User: Which surface does this antibody Fv cover on its target, a MerR family DNA-binding transcriptional regulator from the Bacillus cereus group?

Target: MDCMEGIFTIKQISKMTGLTVHTLLYYEKIGLLNEVSRDINGYRQYSESDISWINFLIRLRITGMSVTGMKLFSNL

Starting VH and VL: VH: EVQLVESGPGLVQPSQSLSITCTVSGFSLTSYNIHWVRQSPGKGLEWLGVINLFGVPNYNAAFISRLSITKDNSKSQVFFKMNSLQPNDTAVYYCDRDDGFDYGLDYWGQGTLVTVSA VL: DVLMTQSPLSLPVSLGDQASISCRSSQTLLYDEDDIDLEWYLQKPGQSPKLLIYKASNRLYGVPDRFSGSGSGTDFTLKISRVEAEDLGVYYCFQTYADPYTFGGGTKLEIK

Backbone model:
Amino acid sequence: MDCMEGIFTIKQISKMTGLTVHTLLYYEKIGLLNEVSRDINGYRQYSESDISWINFLIRLRITGMSVTGMKLFSNL
Amino acid sequence: EVQLVESGPGLVQPSQSLSITCTVSGFSLTSYNIHWVRQSPGKGLEWLGVINLFGVPNYNAAFISRLSITKDNSKSQVFFKMNSLQPNDTAVYYCDRDDGFDYGLDYWGQGTLVTVSA
Amino acid sequence: DVLMTQSPLSLPVSLGDQASISCRSSQTLLYDEDDIDLEWYLQKPGQSPKLLIYKASNRLYGVPDRFSGSGSGTDFTLKISRVEAEDLGVYYCFQTYADPYTFGGGTKLEIK
């Protein structure tokens, strides 16, 4: 069972998850998202596992968790 | 043919909750996000939030304390609930399809007018 | 929030004229070098808004080629090369780069 065949741009991830491009870039900058692979042209590539992780972060955010709290939780 | 139809109460008393159902046809809610937008004379078009194709909502921070968006994929329905309405919440409420790729809000419902009495 | 400022608020034209509508964002909408999260919508009287242009310059299928979008960064323009009666209504720009997504205040295209 391998759901990793899809490769997505940052815009596609933004549209699929409902999280803004600005927030995705910020989460990468602060380490909530691991460094995202890039294609040969330098554009970011996201996988289906990144989608699952992003959806998890969105659910944490809805509970009122701070960005600092989300970073601490994600390192466990 | 792609259609979205909003069904809401019309008139709401102050401090009460608003519930609107968006019924979609011609596409699957597992493949597209649904956004909510309202339009009022005083504030124009306002984006309220989205529920993604995975059922995870994201809300405009201005509304997060009183807004809940859920869906039932098998019924092709999206449910919008907003609490604590005031007269300045009077608007036409739309549900909109996001194509999930590069386009924008490519299909809109006709909208449902919600009036909050003074 | 990203502020989207449209001008003019009202644009009276004669049929056949060229029309030009401006939209300016309070911060850049450009990311990953080539992507621009700017869309244009037309709301005809008594109707819902309809998407015309996505990614600043791409026409949605079925949109006439007399509509063209341009710009990058913070300054965007929608042009209609020859206005027809069916083009009348209110035009809105919309950004989806930053949360919350925000619309411009609208530009009403009308016959003088």

Expert: It covers a mostly helical patch running from K11 to H22, along with R44 and a stretch from I51 to I62. Binder residues carry VH or VL here and target residues have no prefix, with numbering sequential along each chain. All structures and binding effects are computed, not measured. Each mutant is built on and compared with the reference, the best design so far.

User: What does VL D32->N do?

Expert: It ranks about the same, so the reference stays. The CDR-L1 aspartate forms a salt bridge with R44, which the neutral asparagine only grazes. That bridge appears dispensable.

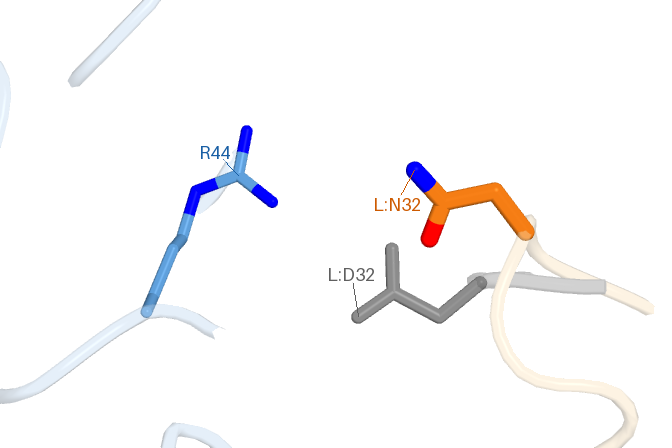
VL D32->N near R44, with the old binder laid onto the new pose, the old side chain gray, the new one orange and target residues blue. Each close-up shows one of several predicted models, with close polar atoms joined by dashes; some don't hold up in repeat predictions, and the text doesn't count them.

User: And VH L53->I + VH F101->D?

Expert: This mutant ranks better and becomes the reference. In CDR-H2, isoleucine keeps little of leucine's contact with M16. In CDR-H3, phenylalanine brushes K15, while aspartate has no lasting contact. The contacts don't explain the gain.

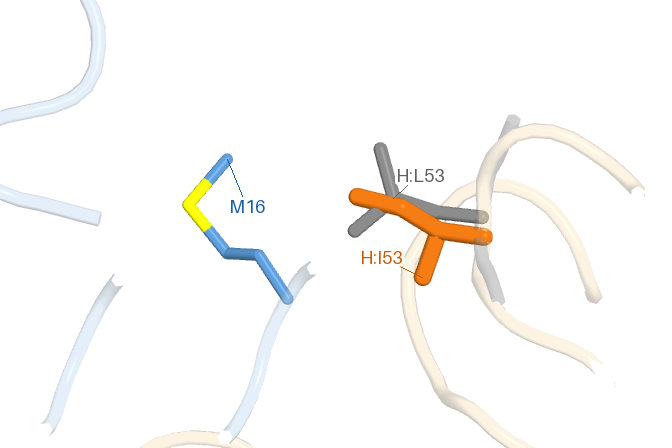
VH L53->I beside M16.

User: How about VL Y31->R + VL Y97->V?

Expert: The calculation strongly disfavors it. In the reference both tyrosines rest against V21, and VL Y97 also meets H22 through packing and a backbone hydrogen bond. The mutant cannot be placed reliably. Losing aromatic cover around V21 may be why, though neither edit is isolated.

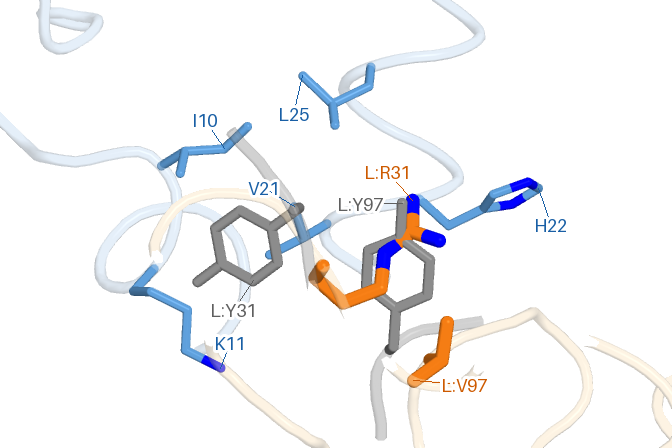
VL Y97->V and VL Y31->R with I10, K11, V21, H22 and L25.

User: What about VH P57->L + VL A98->H?

Expert: It ranks far worse. The proline lies against I62 and the alanine against H22, whereas the mutant's placement is uncertain. Either larger side chain might crowd its site, or CDR-H2 might need proline's rigidity.

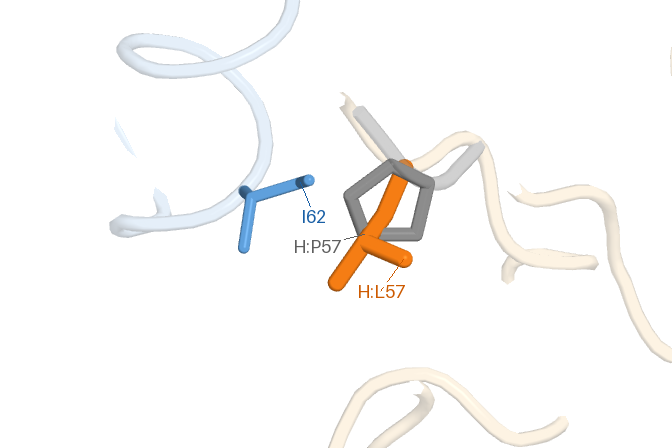
VH P57->L beside I62.

User: How does VH V56->Q + VL E33->M fare?

Expert: It underperforms badly in silico, with no dependable binding arrangement predicted. The valine nestles among N55, I58 and R59, and the glutamate touches Y43. A longer, polar glutamine may suit the valine's niche poorly, but the methionine could also contribute.

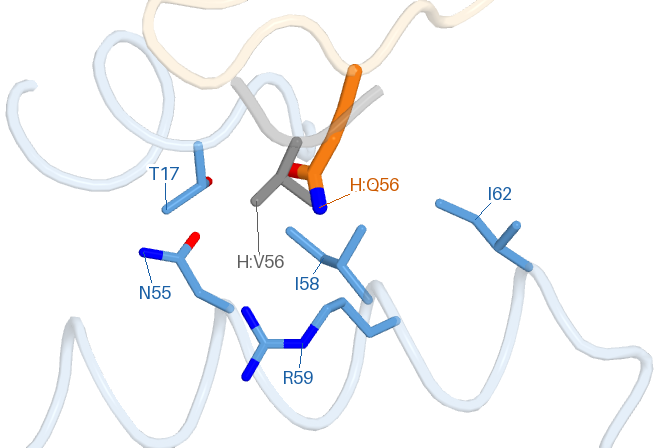
VH V56->Q with T17, N55, I58, R59 and I62.

User: And VH N33->D + VL Y31->P?

Expert: This ranks far worse. The CDR-H1 asparagine hydrogen-bonds to the K15 backbone and the tyrosine covers V21, but the mutant's position is unresolved. Aspartate lacks asparagine's hydrogen-bond donor, and proline removes the aromatic ring, so either could be responsible.

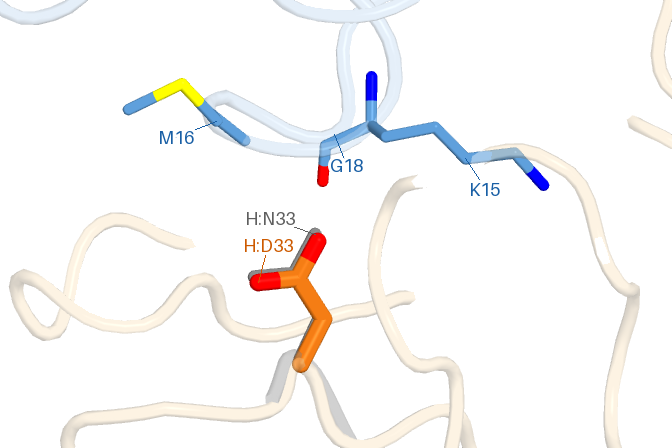
VH N33->D with K15, M16 and G18, the mutant laid onto the earlier design's pose.

User: What happens with VH G100->L?

Expert: The modelled interface improves, making this the reference. Glycine hardly reaches K15, whereas leucine settles against it, and nearby VH D102 gains salt bridges with K11 and K15. Lysine's long hydrocarbon stem plausibly makes a good partner for a nonpolar side chain.

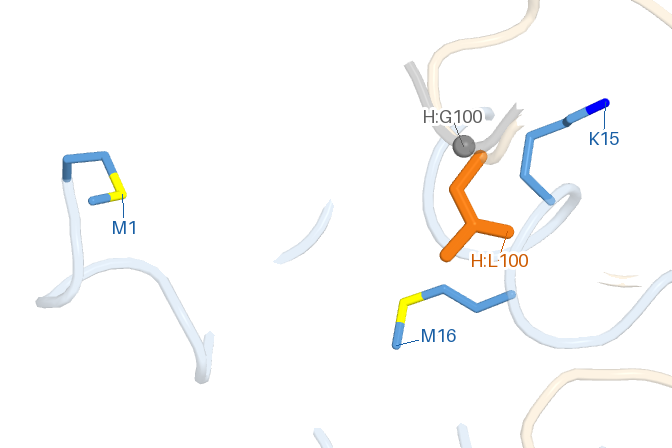
VH G100->L with M1, K15 and M16.

User: And VH I53->L + VH L100->N?

Expert: The calculation disfavors the pair. Leucine at VH 53 restores packing with M16, but asparagine loses hold of K15, and the VH D102 salt bridges disappear. The loss of nonpolar contact at VH 100 is a likely cause.

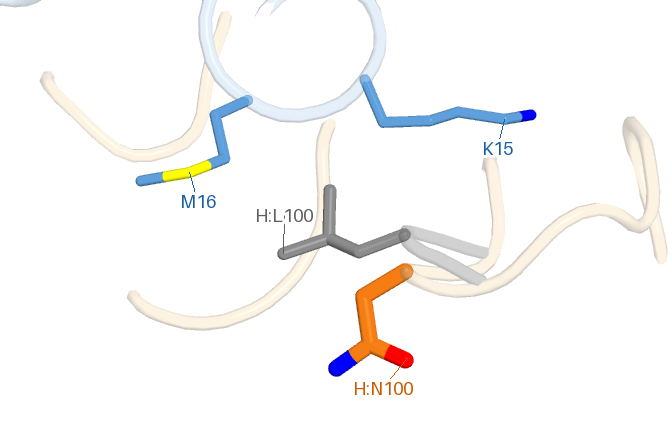
VH L100->N with K15 and M16.

User: What comes of VH N58->L + VL E33->P?

Expert: It outperforms the reference in silico and replaces it. Asparagine's hydrogen bonds to the G18 backbone and R61 give way to leucine packing against G18, L19 and I58, while proline drops the Y43 contact. VH I53 gains contact with M16 and VH F54 with N55, though VH D102 loses its bridges. Better nonpolar burial may outweigh those losses, but neither edit can be credited alone.

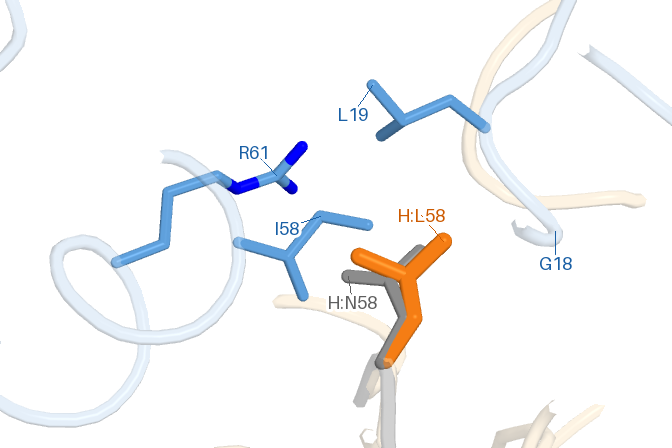
VH N58->L with G18, L19, I58 and R61.

User: How about VH N33->H + VL Y101->R?

Expert: The modelled interface deteriorates sharply. Histidine keeps the bond to the K15 backbone and adds contacts with M16. Arginine keeps tyrosine's bond to the G18 backbone but loses its packing with T20. VH I53 also slips off M16, and VH L58 off G18 and I58, suggesting that hydrogen bonds cannot compensate for looser packing here.

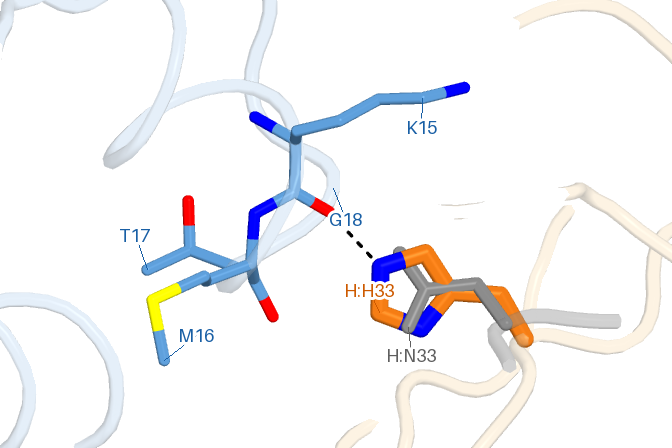
VH N33->H with K15, M16, T17 and G18.

User: And VH D98->E + VL Y97->H?

Expert: That ranks worse. Glutamate preserves the K15 salt bridge. Histidine retains a backbone bond to T20 but loses tyrosine's contacts with V21 and H22, and VL A98 leaves H22 too. This points toward the CDR-L3 edit, without isolating it.

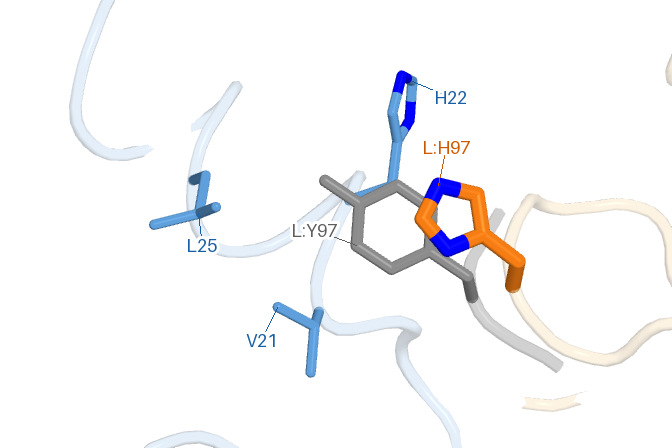
VL Y97->H with V21, H22 and L25.

User: What about VH V56->L + VH L100->R?

Expert: It underperforms in silico. The new leucine keeps valine's partners and reaches I62, but the VH N52 bond to N55 and the VL Y101 bond to G18 vanish. Arginine only skims K15, where the old leucine covers K15 and M16. Crowding at VH 56 or positive charge beside a lysine could explain it.

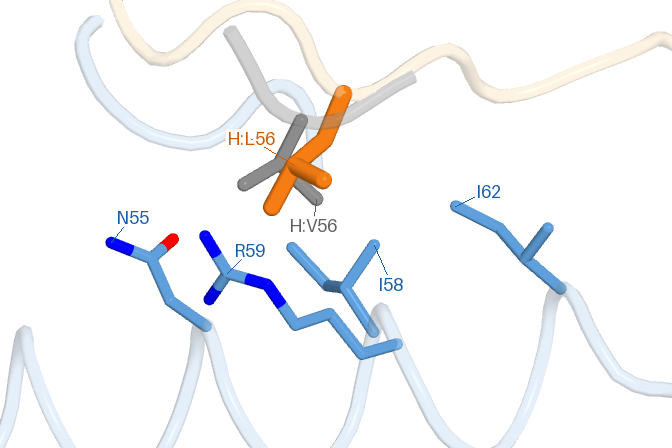
VH V56->L with N55, I58, R59 and I62.

User: What does VH Y103->W do?

Expert: The ranking is essentially unchanged, and the reference stays. Tyrosine has only a glancing contact with K15 and tryptophan no persistent one, so the larger ring seems to add little.

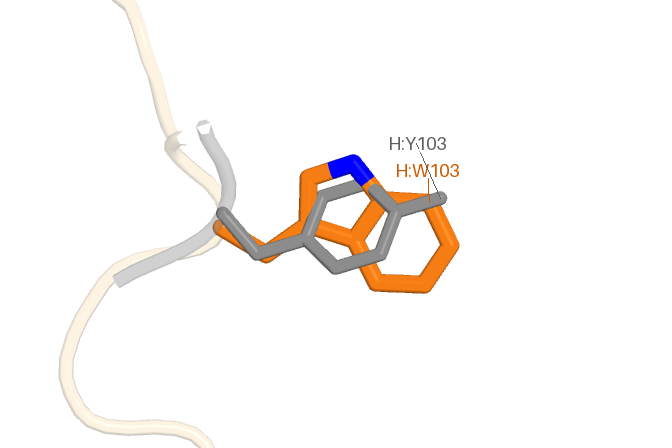
VH Y103->W, with no target residue close enough to be drawn.

User: And VH D98->W?

Expert: The calculation disfavors it. Tryptophan gives up the K15 salt bridge and finds no stable partner. VH D99 loses its backbone bond to K15, and VH L100 leaves K15 and M16. VH D102 gains a bridge to K11, but the acid at VH 98 probably helps seat the whole loop.

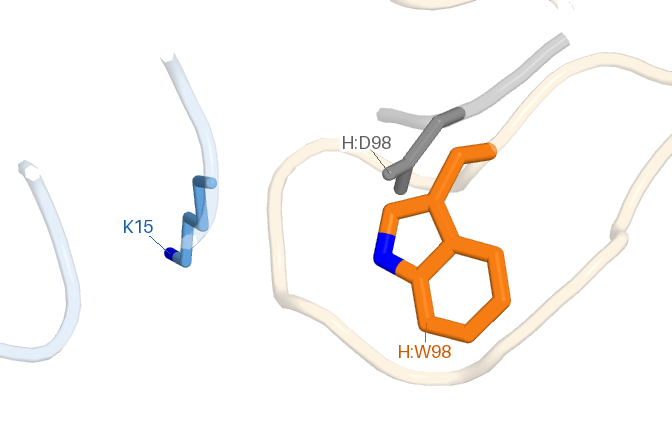
VH D98->W near K15.

User: How does VH L100->I + VH G104->I fare?

Expert: It ranks worse. Isoleucine at VH 100 holds K15 but loses M16, while VH 104 stays marginal to K15 with either residue. VL Y97 also loses V21 and its backbone bond to H22. Branching close to the backbone at either position may distort the fit.

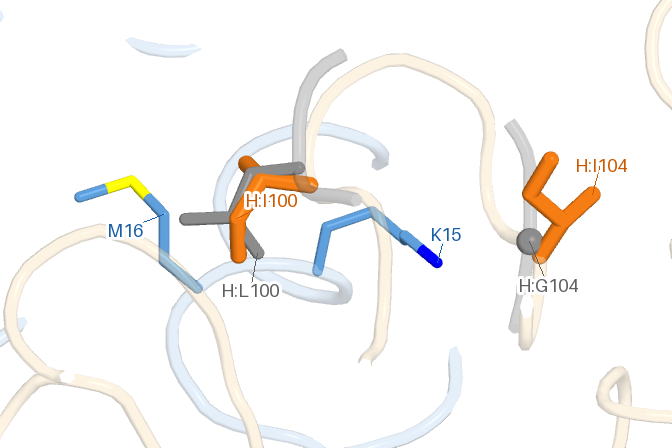
VH L100->I and VH G104->I with K15 and M16.

User: And VH L100->G + VL N58->S?

Expert: The modelled interface deteriorates. Glycine gives up leucine's packing with K15 and M16, and the VH D99 backbone bond to K15 goes too. VL 58, in CDR-L2, has no regular target contact either way, so the missing leucine is the likelier cause.

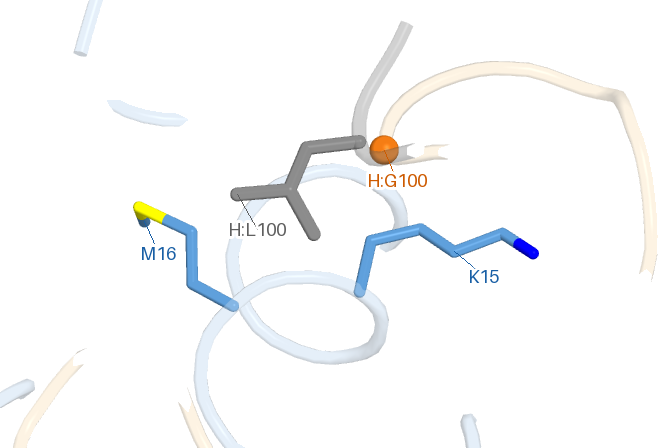
VH L100->G with K15 and M16.

User: What happens with VH N52->L?

Expert: This ranks far worse. Asparagine hydrogen-bonds to the T17 backbone and N55, while leucine can only lean against T17 and G18. The binder shifts, bringing VL D32 to R38 and Y43 but pulling VH I53 off M16 and VH F54 off I51 and N55. Those hydrogen bonds apparently position CDR-H2.

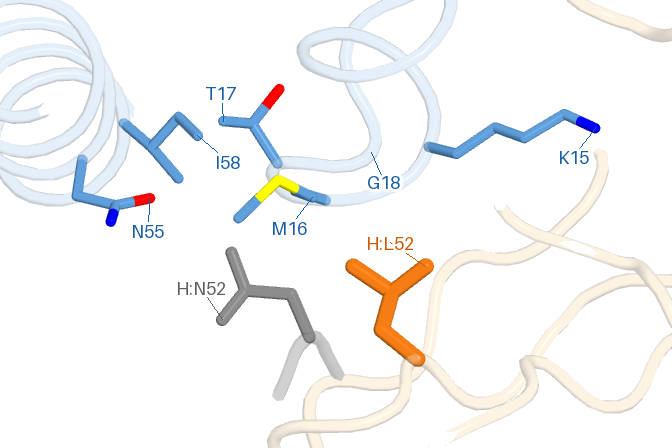
VH N52->L with K15, M16, T17, G18, N55 and I58.

User: And VH D99->G + VL D37->Y?

Expert: The calculation favors it, and it becomes the reference. Glycine loses aspartate's backbone bond to K15. In CDR-L1, tyrosine trades a K11 salt bridge for packing against K11 and V21. VH D102 now bridges to K11, and VL Y31 gains L25 and a hydrogen bond to R44. Broader aromatic cover may explain the gain, though the glycine could contribute.

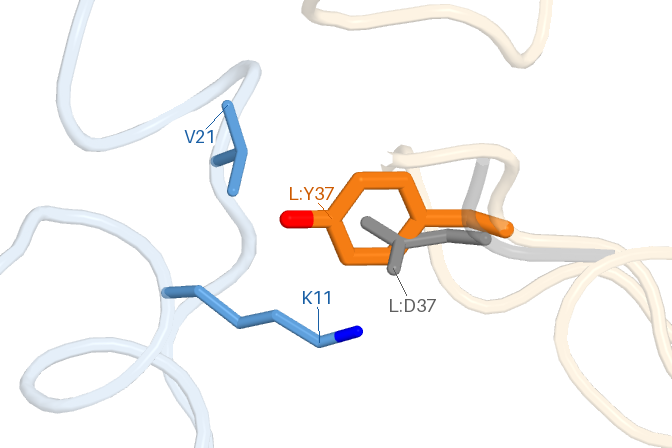
VL D37->Y with K11 and V21.

User: Which design is best overall?

Expert: That latest reference ranks far better than the start, and its interface is predicted with confidence. It carries VH L53->I + VH N58->L + VH D99->G + VH G100->L + VH F101->D + VL E33->P + VL D37->Y.

Final VH and VL: VH: EVQLVESGPGLVQPSQSLSITCTVSGFSLTSYNIHWVRQSPGKGLEWLGVINIFGVPLYNAAFISRLSITKDNSKSQVFFKMNSLQPNDTAVYYCDRDGLDDYGLDYWGQGTLVTVSA VL: DVLMTQSPLSLPVSLGDQASISCRSSQTLLYDPDDIYLEWYLQKPGQSPKLLIYKASNRLYGVPDRFSGSGSGTDFTLKISRVEAEDLGVYYCFQTYADPYTFGGGTKLEIK

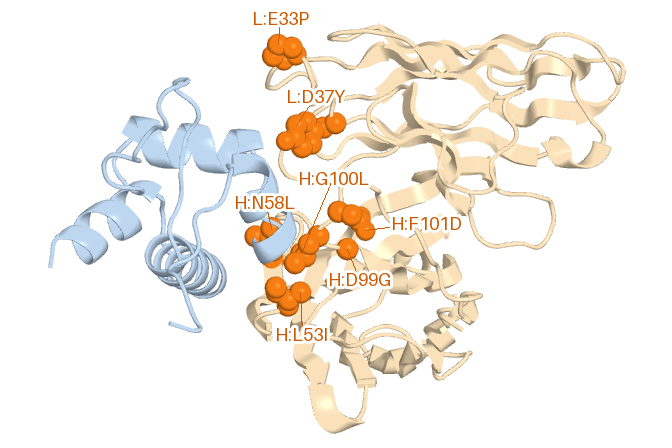
The whole final complex, with the target pale blue, the binder pale orange and side chains that differ from the start as orange spheres.

User: What does this target want from a binder?

Expert: The predictions favor nonpolar packing around a few well-placed polar anchors. The clearest preferences, from single edits, are leucine at VH 100 against K15 and M16, an acid at VH 98 for K15, and asparagine at VH 52 for T17 and N55.

Combined edits suggest leucine at VH 58 against L19 and I58, compact VH V56 and VH P57 along the I58 to I62 stretch, and VH N33 at the K15 backbone. They also support tyrosines at VL 31, 37 and 97 around V21 and at VL 101 against T20, with small VL A98 beside H22.

The calculation disfavors stripping those rings, replacing the anchors with bulky nonpolar residues, and mutants with a polar or tiny residue at VH 100. The VL 32 salt bridge and extra bulk at VH 103 appear to matter little.